# Varying an antibody Fv against Drosophila navojoa thioredoxin

The target is thioredoxin from Drosophila navojoa: MVYTVTDTNDFKTQLTNAGDKLVVVDFFATWCGPCKMIAPKLEELAQQYSEKIVVIKVDVDECEDIAMEYNVSSMPTFLFIKNSAKLEEFAGANATKLAETIQKLI

The starting Fv, with heavy and light chains each numbered sequentially: VH: EVQLVESGGGLVRPGRSLRLSCTVSGFTFSKSLMSWVRQAPGKGLEWISFIRSLKYIVTKEYAASVKGRFTISRDDSKNIAYLQMNSLKTEDTAVYYCTRSYSDDATRKLYLYMDVWGQGTTVTVSS VL: DIQMTQSPSSLSASVGDRVTITCRTSQDIYKFLAWYQQKPGKAPKLLIFDASKLHTGVPSRFSGSGSGTVFTLTISSLQPEDFAAYYCQQTFEVRSTFGQGTRLEIK

Predicted complex (target, then binder):
């Protein structure tokens, strides 16, 4: 299930509650066309790997401080975190790369 | 009543500068995304630039045709958006419209299509 | 930038006709497309957003359809006030672009 965080404290709580699962972070904006196009694939992957990943979304317009902390300048940007440590990131609505990166890091 | 009123147009020589203003009333300007769109005589519409609140990570952008020459800005205390046009060329001759992008009041979500337009101000660049 | 191509460039029609204008895009923009009407000497007015959604106050004879790379604007029964220029706009990317326009004239 894909969860949209409400603020920085919620984001930190989600990272902690994920335990040793891979956290996939999707930085998005509601006006971002590519973000809307990749969303169904992200939901599919969240279901497919539900036992091994946690998928969270960060609206860059609601959570500017999180987006700035991770230097997000374009959307979508995907961030991959395990045990509160950043493993990888990439920008762009590349569904193949998203799926491959998840498989690599779980 | 929502209104956008452009001003500052005129006749200028190539290489000179001109500043356009868009005065806004009837909505919360500080939360809006404002754009400039121009139309050369007998031609179609060309998007030029947008600006939104500086608190966001994406605050402004320019079309390639004007980047480096034009600067968009805003004064929230006066409800005015500005377009500073430097190094003007004859191909910048156009009617310049300011516009507002739609924002859903209930959800506060922003969209990029433009629901309100001003009447335009004419810029003529010729020797 | 995403290229937007309208067809036809101009069109002559009679009151009561059904008119269709096409907008083709250089890449898939899903349904992030708007249509505008512009009468001579006036600013553009929004007609359609998200490819098919009618803006408030726009007559129901206007409709939009399409997704991906091909979109259409249809006027089901042309009225005298519909003779104007029409523009499509992609709202998929921040660097938005417009079609070159379609001029609709009375026959």
């Amino acid at each position: 299930m894909v969860y949209t965080v409400t603020d920085t404290n919620d984001f930190k709580t989600q990272l902690t509650n994920a335990g040793d699962k891979l956290v996939v972070v999707d930085f998005f904006a509601t006006w971002c066309g590519p973000c809307k196009m990749i969303a169904p694939k992200l939901e599919e992957l969240a279901q497919q790997y539900s036992e091994k990943i946690v998928v969270i979304k960060v609206d860059v317009d609601e959570c500017e401080d999180i987006a700035m902390e991770y230097n997000v300048s374009s959307m979508p940007t995907f961030l991959f975190i395990k045990n509160s440590a950043k493993l990888e990131e990439f920008a762009g609505a590349n569904a193949t790369k998203l799926a491959e990166t998840i498989q690599k890091l779980i | 009543e929502v209104q956008l009123v452009e001003s500052g147009g005129g006749l200028v020589r190539p290489g000179r500068s001109l500043r356009l203003s868009c005065t806004v009333s009837g909505f919360t300007f500080s939360k809006s995304l404002m754009s400039w769109v121009r139309q050369a005589p007998g031609k179609g519409l060309e998007w030029i630039s947008f600006i939104r609140s500086l608190k966001y990570i994406v605050t402004k952008e320019y079309a390639a045709s004007v980047k480096g020459r034009f600067t968009i800005s805003r004064d929230d205390s006066k409800n005015i958006a500005y377009l500073q046009m430097n190094s003007l060329k004859t191909e910048d001759t156009a009617v310049y419209y300011c516009t507002r992008s739609y924002s859903d009041d209930a959800t506060r979500k922003l969209y990029l299509y433009m629901d309100v337009w001003g009447q335009g101000t004419t810029v003529t660049v010729s020797s | 930038d995403i290229q937007m191509t309208q067809s036809p460039s101009s069109l002559s029609a009679s009151v009561g006709d059904r008119v269709t204008i096409t907008c083709r895009t250089s890449q898939d923009i899903y349904k992030f497309l708007a249509w505008y009407q512009q009468k001579p000497g006036k600013a553009p007015k929004l007609l359609i957003f998200d490819a098919s959604k009618l803006h408030t106050g726009v007559p129901s004879r206007f409709s939009g359809s399409g997704s991906g790379t091909v979109f259409t604007l249809t006027i089901s029964s042309l009225q005298p006030e519909d003779f104007a220029a029409y523009y499509c706009q992609q709202t998929f990317e921040v660097r938005s672009t417009f079609g070159q326009g379609t001029r609709l004239e009375i026959k």

Every structure and binding effect described here is a computational prediction, not a measurement.

## 1. Light F92A

The short version for light F92A: likely much worse binding. In the starting design, this CDR-L3 phenylalanine lies against target G33, P34 and M37, and its backbone forms a hydrogen bond with that of G33. With alanine, the complex has no reliable predicted pose.

Glycine and proline offer a compact surface that a flat ring can cover. Alanine could still make the backbone bond, so the missing ring is the likelier problem. The starting design remains the current lead.

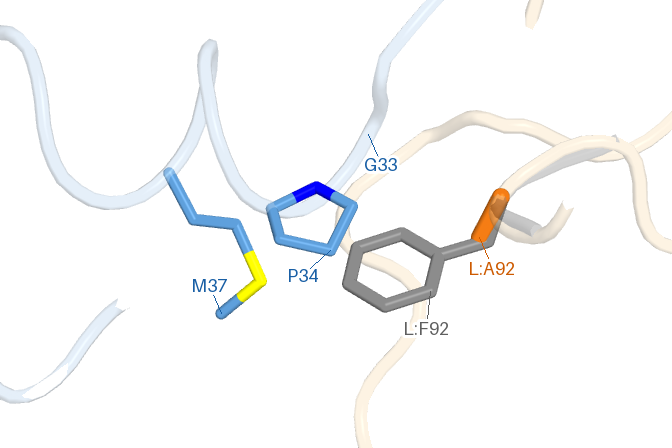
Light F92A laid onto the earlier pose near target G33, P34 and M37, with the old side chain gray, the new one orange and target residues blue. Dashes in these pictures mark polar contacts in a single prediction; only those that persist from model to model count as bonds in the text.

## 2. Heavy I57K

For heavy I57K, predicted binding to the target is far lower. The CDR-H2 isoleucine rests on a hydrophobic patch formed by target V60, A67, M68 and V72. The lysine variant cannot be placed with confidence, so it offers no new contacts to inspect. Pushing a charge against those nonpolar side chains would plausibly cost hydration with little in return. The isoleucine stays.

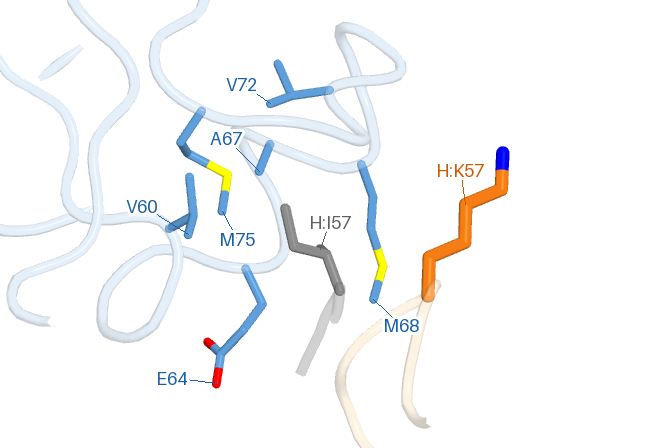
Heavy I57K laid onto the earlier pose, with target residues including V60, A67, M68 and V72.

## 3. Heavy K109E

Against the target, heavy K109E makes for a better predicted binder. Both side chains at this CDR-H3 position touch target T30, but glutamate adds a salt bridge to target K36. Its neighbors gain too: heavy R108 pairs with target E62, and the backbone of heavy L110 forms hydrogen bonds to target T30 and W31.

Reversing the charge near a target lysine may remove repulsion and let the whole loop settle. This variant becomes the current lead.

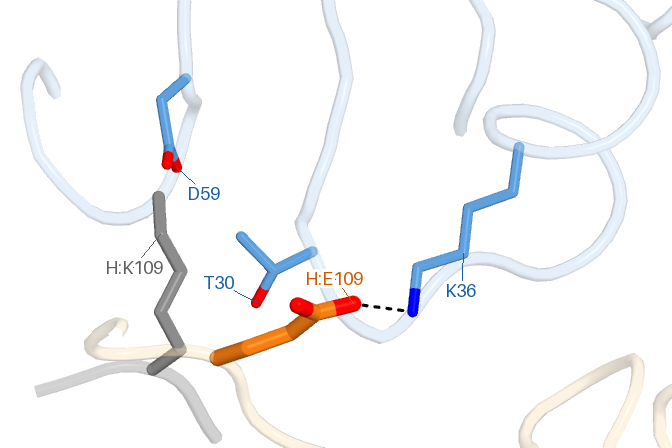
Heavy K109E with target T30, K36 and D59.

## 4. Heavy R52K + V58I + L110F

According to the prediction, the heavy R52K + V58I + L110F variant binds better than the current lead. In CDR-H2, heavy K52 keeps the arginine's salt bridge to target D61 and also packs against that residue. Heavy position 58 changes partners, from target W31 as valine to target V72, S73, S74 and M75 as isoleucine. In CDR-H3, heavy F110 retains the leucine's backbone bonds and its contact with W31.

The pose shifts as well. Heavy L33 and F50 now meet target W31, and heavy S53 gains a hydrogen bond to target E64. Meanwhile, heavy Y56 leaves target D61, and heavy I57 leaves target V60 and A67. Fuller enclosure of the tryptophan may help, though no single replacement can take the credit. All three are carried forward.

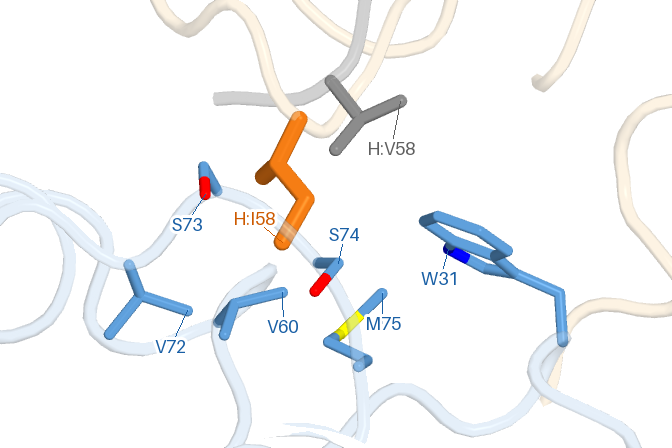
Heavy V58I with target W31, V60, V72, S73, S74 and M75.

## 5. Heavy I58T

Incorporating heavy I58T is expected to reduce affinity. Isoleucine spans target V72 through M75, whereas threonine makes no lasting contact. Nearby, heavy S53 loses its bond to target E64, and heavy Y56 lets go of target A67. New contacts from heavy K52 to target W31, and from heavy L54 to target D61 and E64, apparently fail to compensate.

Threonine is branched like isoleucine, but its hydroxyl is probably a poor match for a surface flanked by valine and methionine. The current lead keeps heavy I58.

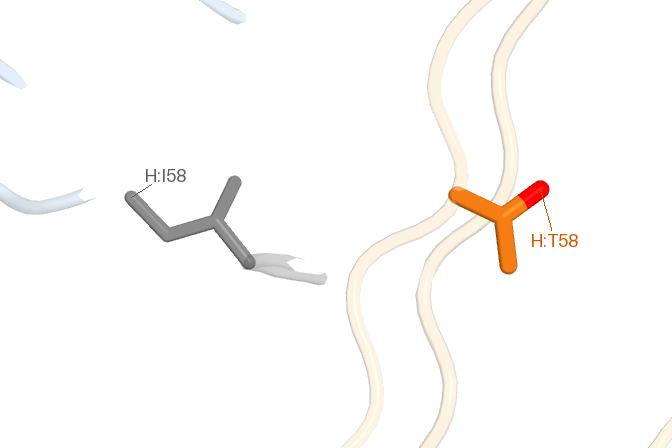
Heavy I58T, with the old binder laid onto the new pose and no target residue close enough to draw.

## 6. Heavy Y56F + heavy F110M + light F92W

Heavy Y56F + heavy F110M + light F92W probably impairs binding. Heavy Y56 touches target A67 and M68 and hydrogen-bonds to the backbone of A67 and V72. Phenylalanine gives up those bonds while contacting target E64, A67, M68 and V72. Heavy M110 preserves the existing contacts and adds a backbone bond to target K36. Light W92 still covers target G33, P34 and M37, but loses the backbone bond to G33.

The salt bridge from heavy K52 to target D61 also breaks, while the one from heavy E109 to target K36, absent in the current lead, returns. The lost polar contacts could explain the decline, but the three replacements cannot be separated. None is kept.

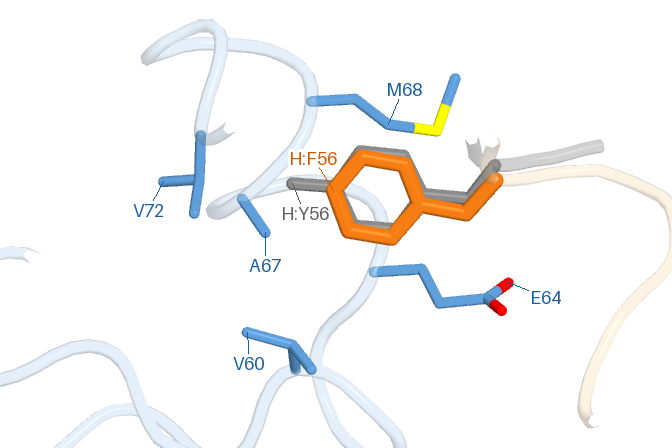
Heavy Y56F with target V60, E64, A67, M68 and V72.

## 7. Heavy Y56L

The short version for heavy Y56L: likely better binding. Leucine gives up the tyrosine's hydrogen bonds, keeps target A67 and M68, and adds contacts with target V60 and E64. Heavy I58 also reaches V60, while releasing target S74.

A compact, branched side chain seems to fit this largely nonpolar patch better than tyrosine does. The result also cautions against blaming the previous variant's decline on the missing hydroxyl, since leucine lacks it too. Heavy L56 joins the current lead.

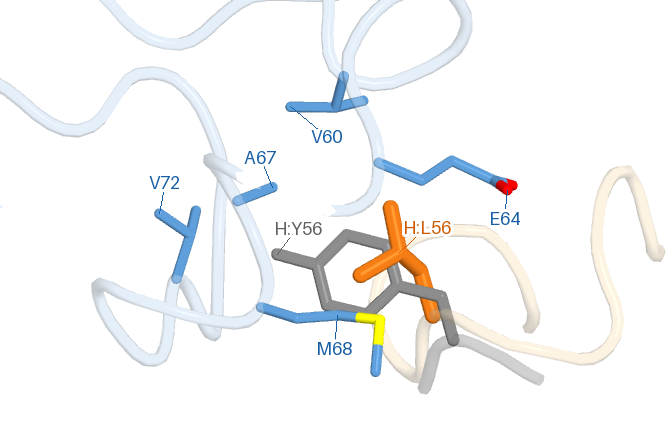
Heavy Y56L with target V60, E64, A67, M68 and V72.

## 8. Heavy I58A + heavy F110Y + light Y30Q

For heavy I58A + heavy F110Y + light Y30Q, computed binding is about steady. Heavy A58 loses target V60 but still touches V72, S73 and M75. Heavy Y110 makes the same contacts as phenylalanine, and light Q30 in CDR-L1 meets target M37 as the tyrosine does. Elsewhere, heavy K55 gains target M68 and light F32 loses M37.

Alanine is tolerated here where threonine was not, hinting that nonpolar character matters more than bulk at heavy position 58. The accompanying replacements could mask a cost, however. The current lead is unchanged.

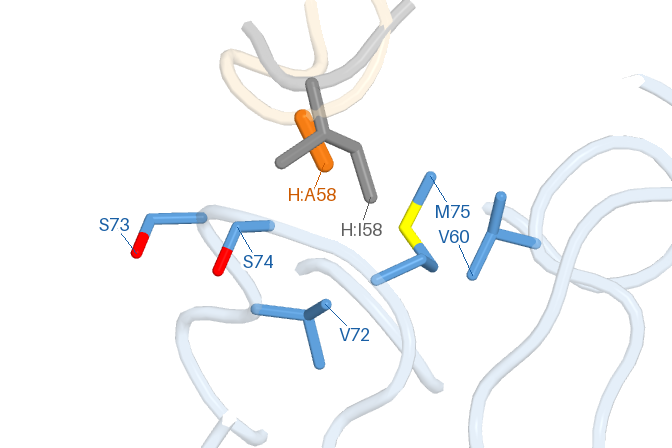
Heavy I58A with target V60, V72, S73, S74 and M75.

## 9. Heavy L33H

Against the target, heavy L33H makes for a far worse binder in the model. The CDR-H1 leucine sits against target W31, and histidine fails to hold that contact. The pose moves, separating heavy F50 from W31, heavy S53 from target E64, and heavy L56 from target V60. In exchange come only a backbone bond from heavy L56 to E64 and a contact between heavy I57 and target M68.

A polar, rigid ring probably disturbs the hydrophobic lining around the tryptophan, with consequences across CDR-H2. The leucine is retained.

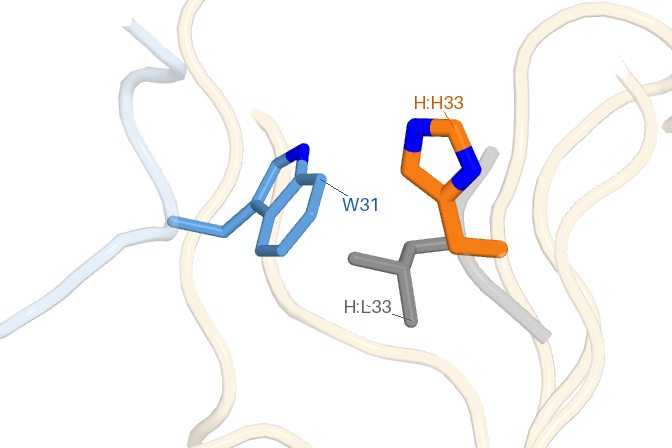
Heavy L33H with target W31.

## 10. Heavy Y113P

According to the prediction, the heavy Y113P variant binds about as well as the current lead. Neither residue at this CDR-H3 position touches the target consistently, and the loop seems to accept proline's restricted backbone. Heavy K55 picks up target M68 and heavy E109 regains its salt bridge to target K36, with no clear benefit. The replacement is not adopted.

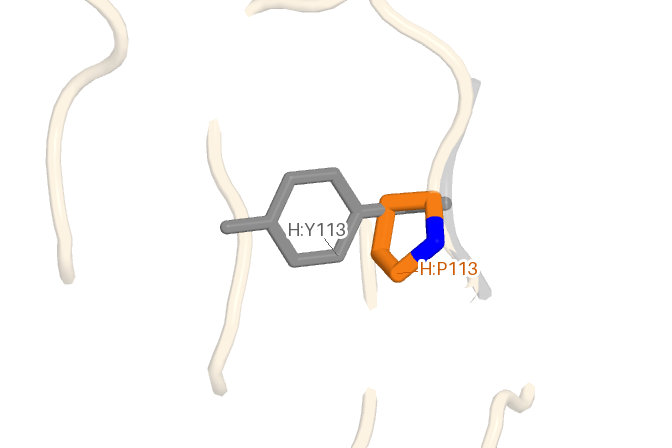
Heavy Y113P, with no target residue near enough to draw.

## 11. Heavy R108S + heavy E109Y + light F32Q

Incorporating heavy R108S + heavy E109Y + light F32Q is predicted to reduce affinity sharply. Heavy S108 loses the arginine's salt bridge to target E62. Heavy Y109 still touches target T30, but carries no negative charge to complement target K36. In CDR-L1, light Q32 only grazes target G33 and K36, where phenylalanine covers both along with M37.

The effects spread. Heavy F110 trades its two hydrogen bonds for a single backbone-to-backbone bond with target T30, and light F92 loses target M37. Weakening the charge pairing and the aromatic cover together likely explains the drop, though each replacement's share is unknown. The current lead stands.

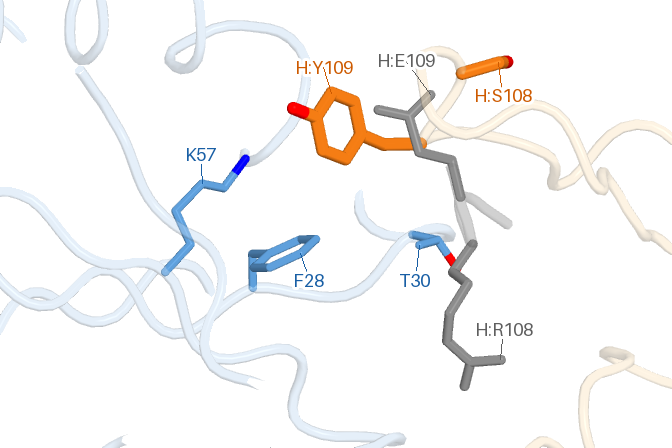
Heavy E109Y + R108S near target F28, T30 and K57, with the old binder laid onto the new pose.

## 12. Light L54R

Light L54R probably makes no real difference to binding. This CDR-L2 position has no stable target contact as either leucine or arginine, so the added charge finds no partner across the interface. The current lead keeps its leucine.

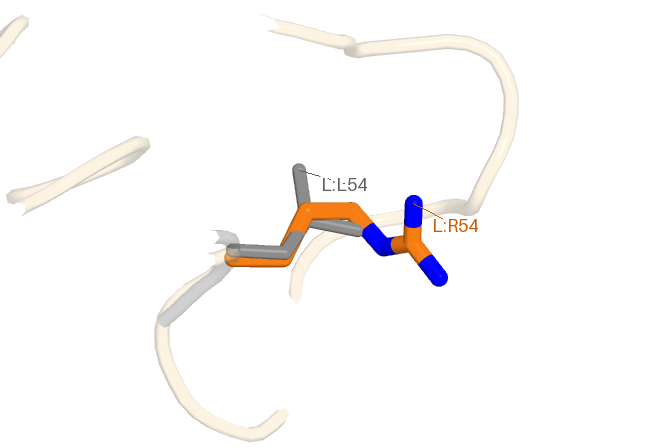
Light L54R, with no target residue within drawing distance.

## 13. Heavy Y111F

The short version for heavy Y111F: likely no change. Tyrosine and phenylalanine both just brush target W31 and K36 from CDR-H3. The hydroxyl appears to contribute little at this edge of the interface, and the replacement is not carried forward.

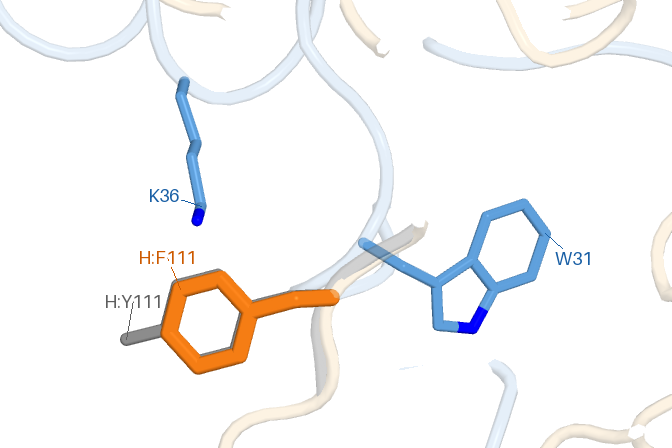
Heavy Y111F with target W31 and K36.

## 14. Heavy F50L

For heavy F50L, modelled binding holds roughly level. The CDR-H2 phenylalanine touches target W31, while leucine makes no sustained contact, and heavy K55 also stops packing against target E64. The contacts do not explain why these losses cost so little, though the tryptophan's other neighbors may suffice. Heavy F50 stays.

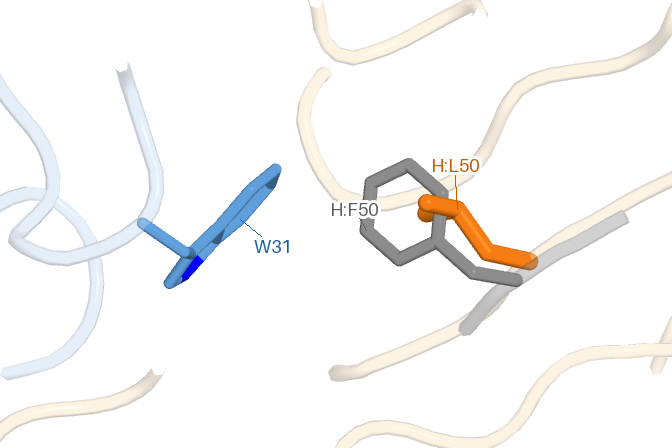
Heavy F50L with target W31.

## 15. Heavy F110Y

Against the target, heavy F110Y makes for an essentially unchanged predicted binder. Tyrosine reproduces both the backbone bonds to target T30 and W31 and the packing on W31. Its hydroxyl adds no contact, which fits a position working largely through its backbone. The current lead keeps phenylalanine.

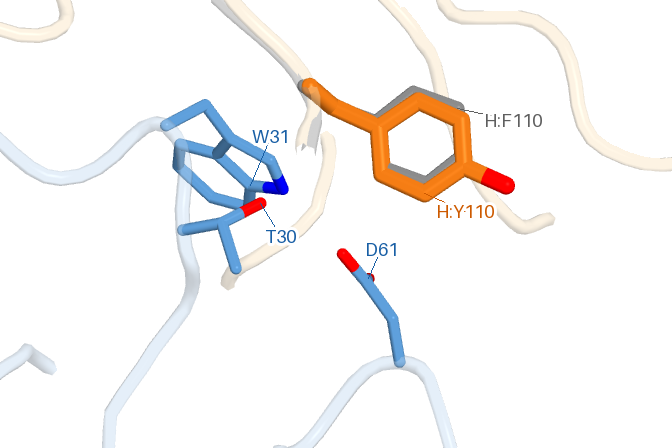
Heavy F110Y with target T30, W31 and D61.

## What this target wants from a binder

The best design is variant 7, carrying heavy R52K + Y56L + V58I + K109E + L110F and the original light chain. It is predicted to bind far better than the start, with a confidently modelled interface.

Its sequence is: VH: EVQLVESGGGLVRPGRSLRLSCTVSGFTFSKSLMSWVRQAPGKGLEWISFIKSLKLIITKEYAASVKGRFTISRDDSKNIAYLQMNSLKTEDTAVYYCTRSYSDDATREFYLYMDVWGQGTTVTVSS VL: DIQMTQSPSSLSASVGDRVTITCRTSQDIYKFLAWYQQKPGKAPKLLIFDASKLHTGVPSRFSGSGSGTVFTLTISSLQPEDFAAYYCQQTFEVRSTFGQGTRLEIK

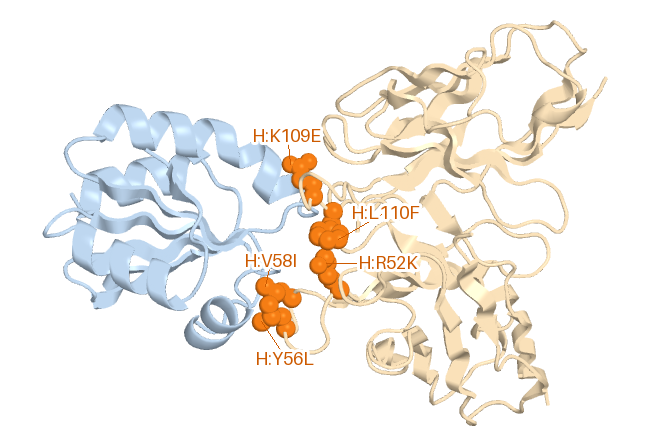
The whole final complex, with the target pale blue, the binder pale orange and side chains that differ from the start as orange spheres.

The predictions favor a largely hydrophobic enclosure for target W31, built from heavy L33, F50, K52, T59, F110 and L112 and light V94. Leucine at heavy 33 looks important, while heavy 50 is more forgiving. Heavy 110 accepts either phenylalanine or tyrosine, with its backbone bonded to target T30 and W31.

Two more surfaces favor nonpolar cover. Target G33, P34 and M37 suit phenylalanine at light 92, supported by light F32. The patch around target V60, A67, M68, V72 and M75 suits leucine at heavy 56 and a nonpolar residue such as isoleucine at heavy 58.

Around these, the models favor complementary charges: heavy K52 with target D61, heavy K55 with target E64, and heavy R108 with target E62. Glutamate is preferred to lysine at heavy 109, near target K36, although that salt bridge comes and goes.

The predictions argue against shrinking light 92 to alanine, placing histidine at heavy 33 or threonine at heavy 58, and replacing heavy R108, heavy E109 and light F32 together. Lysine at heavy 57 is also disfavored, at least in the starting pose. The replacements tried at heavy 111, heavy 113 and light 54, which have little or no target contact, offer no predicted gain.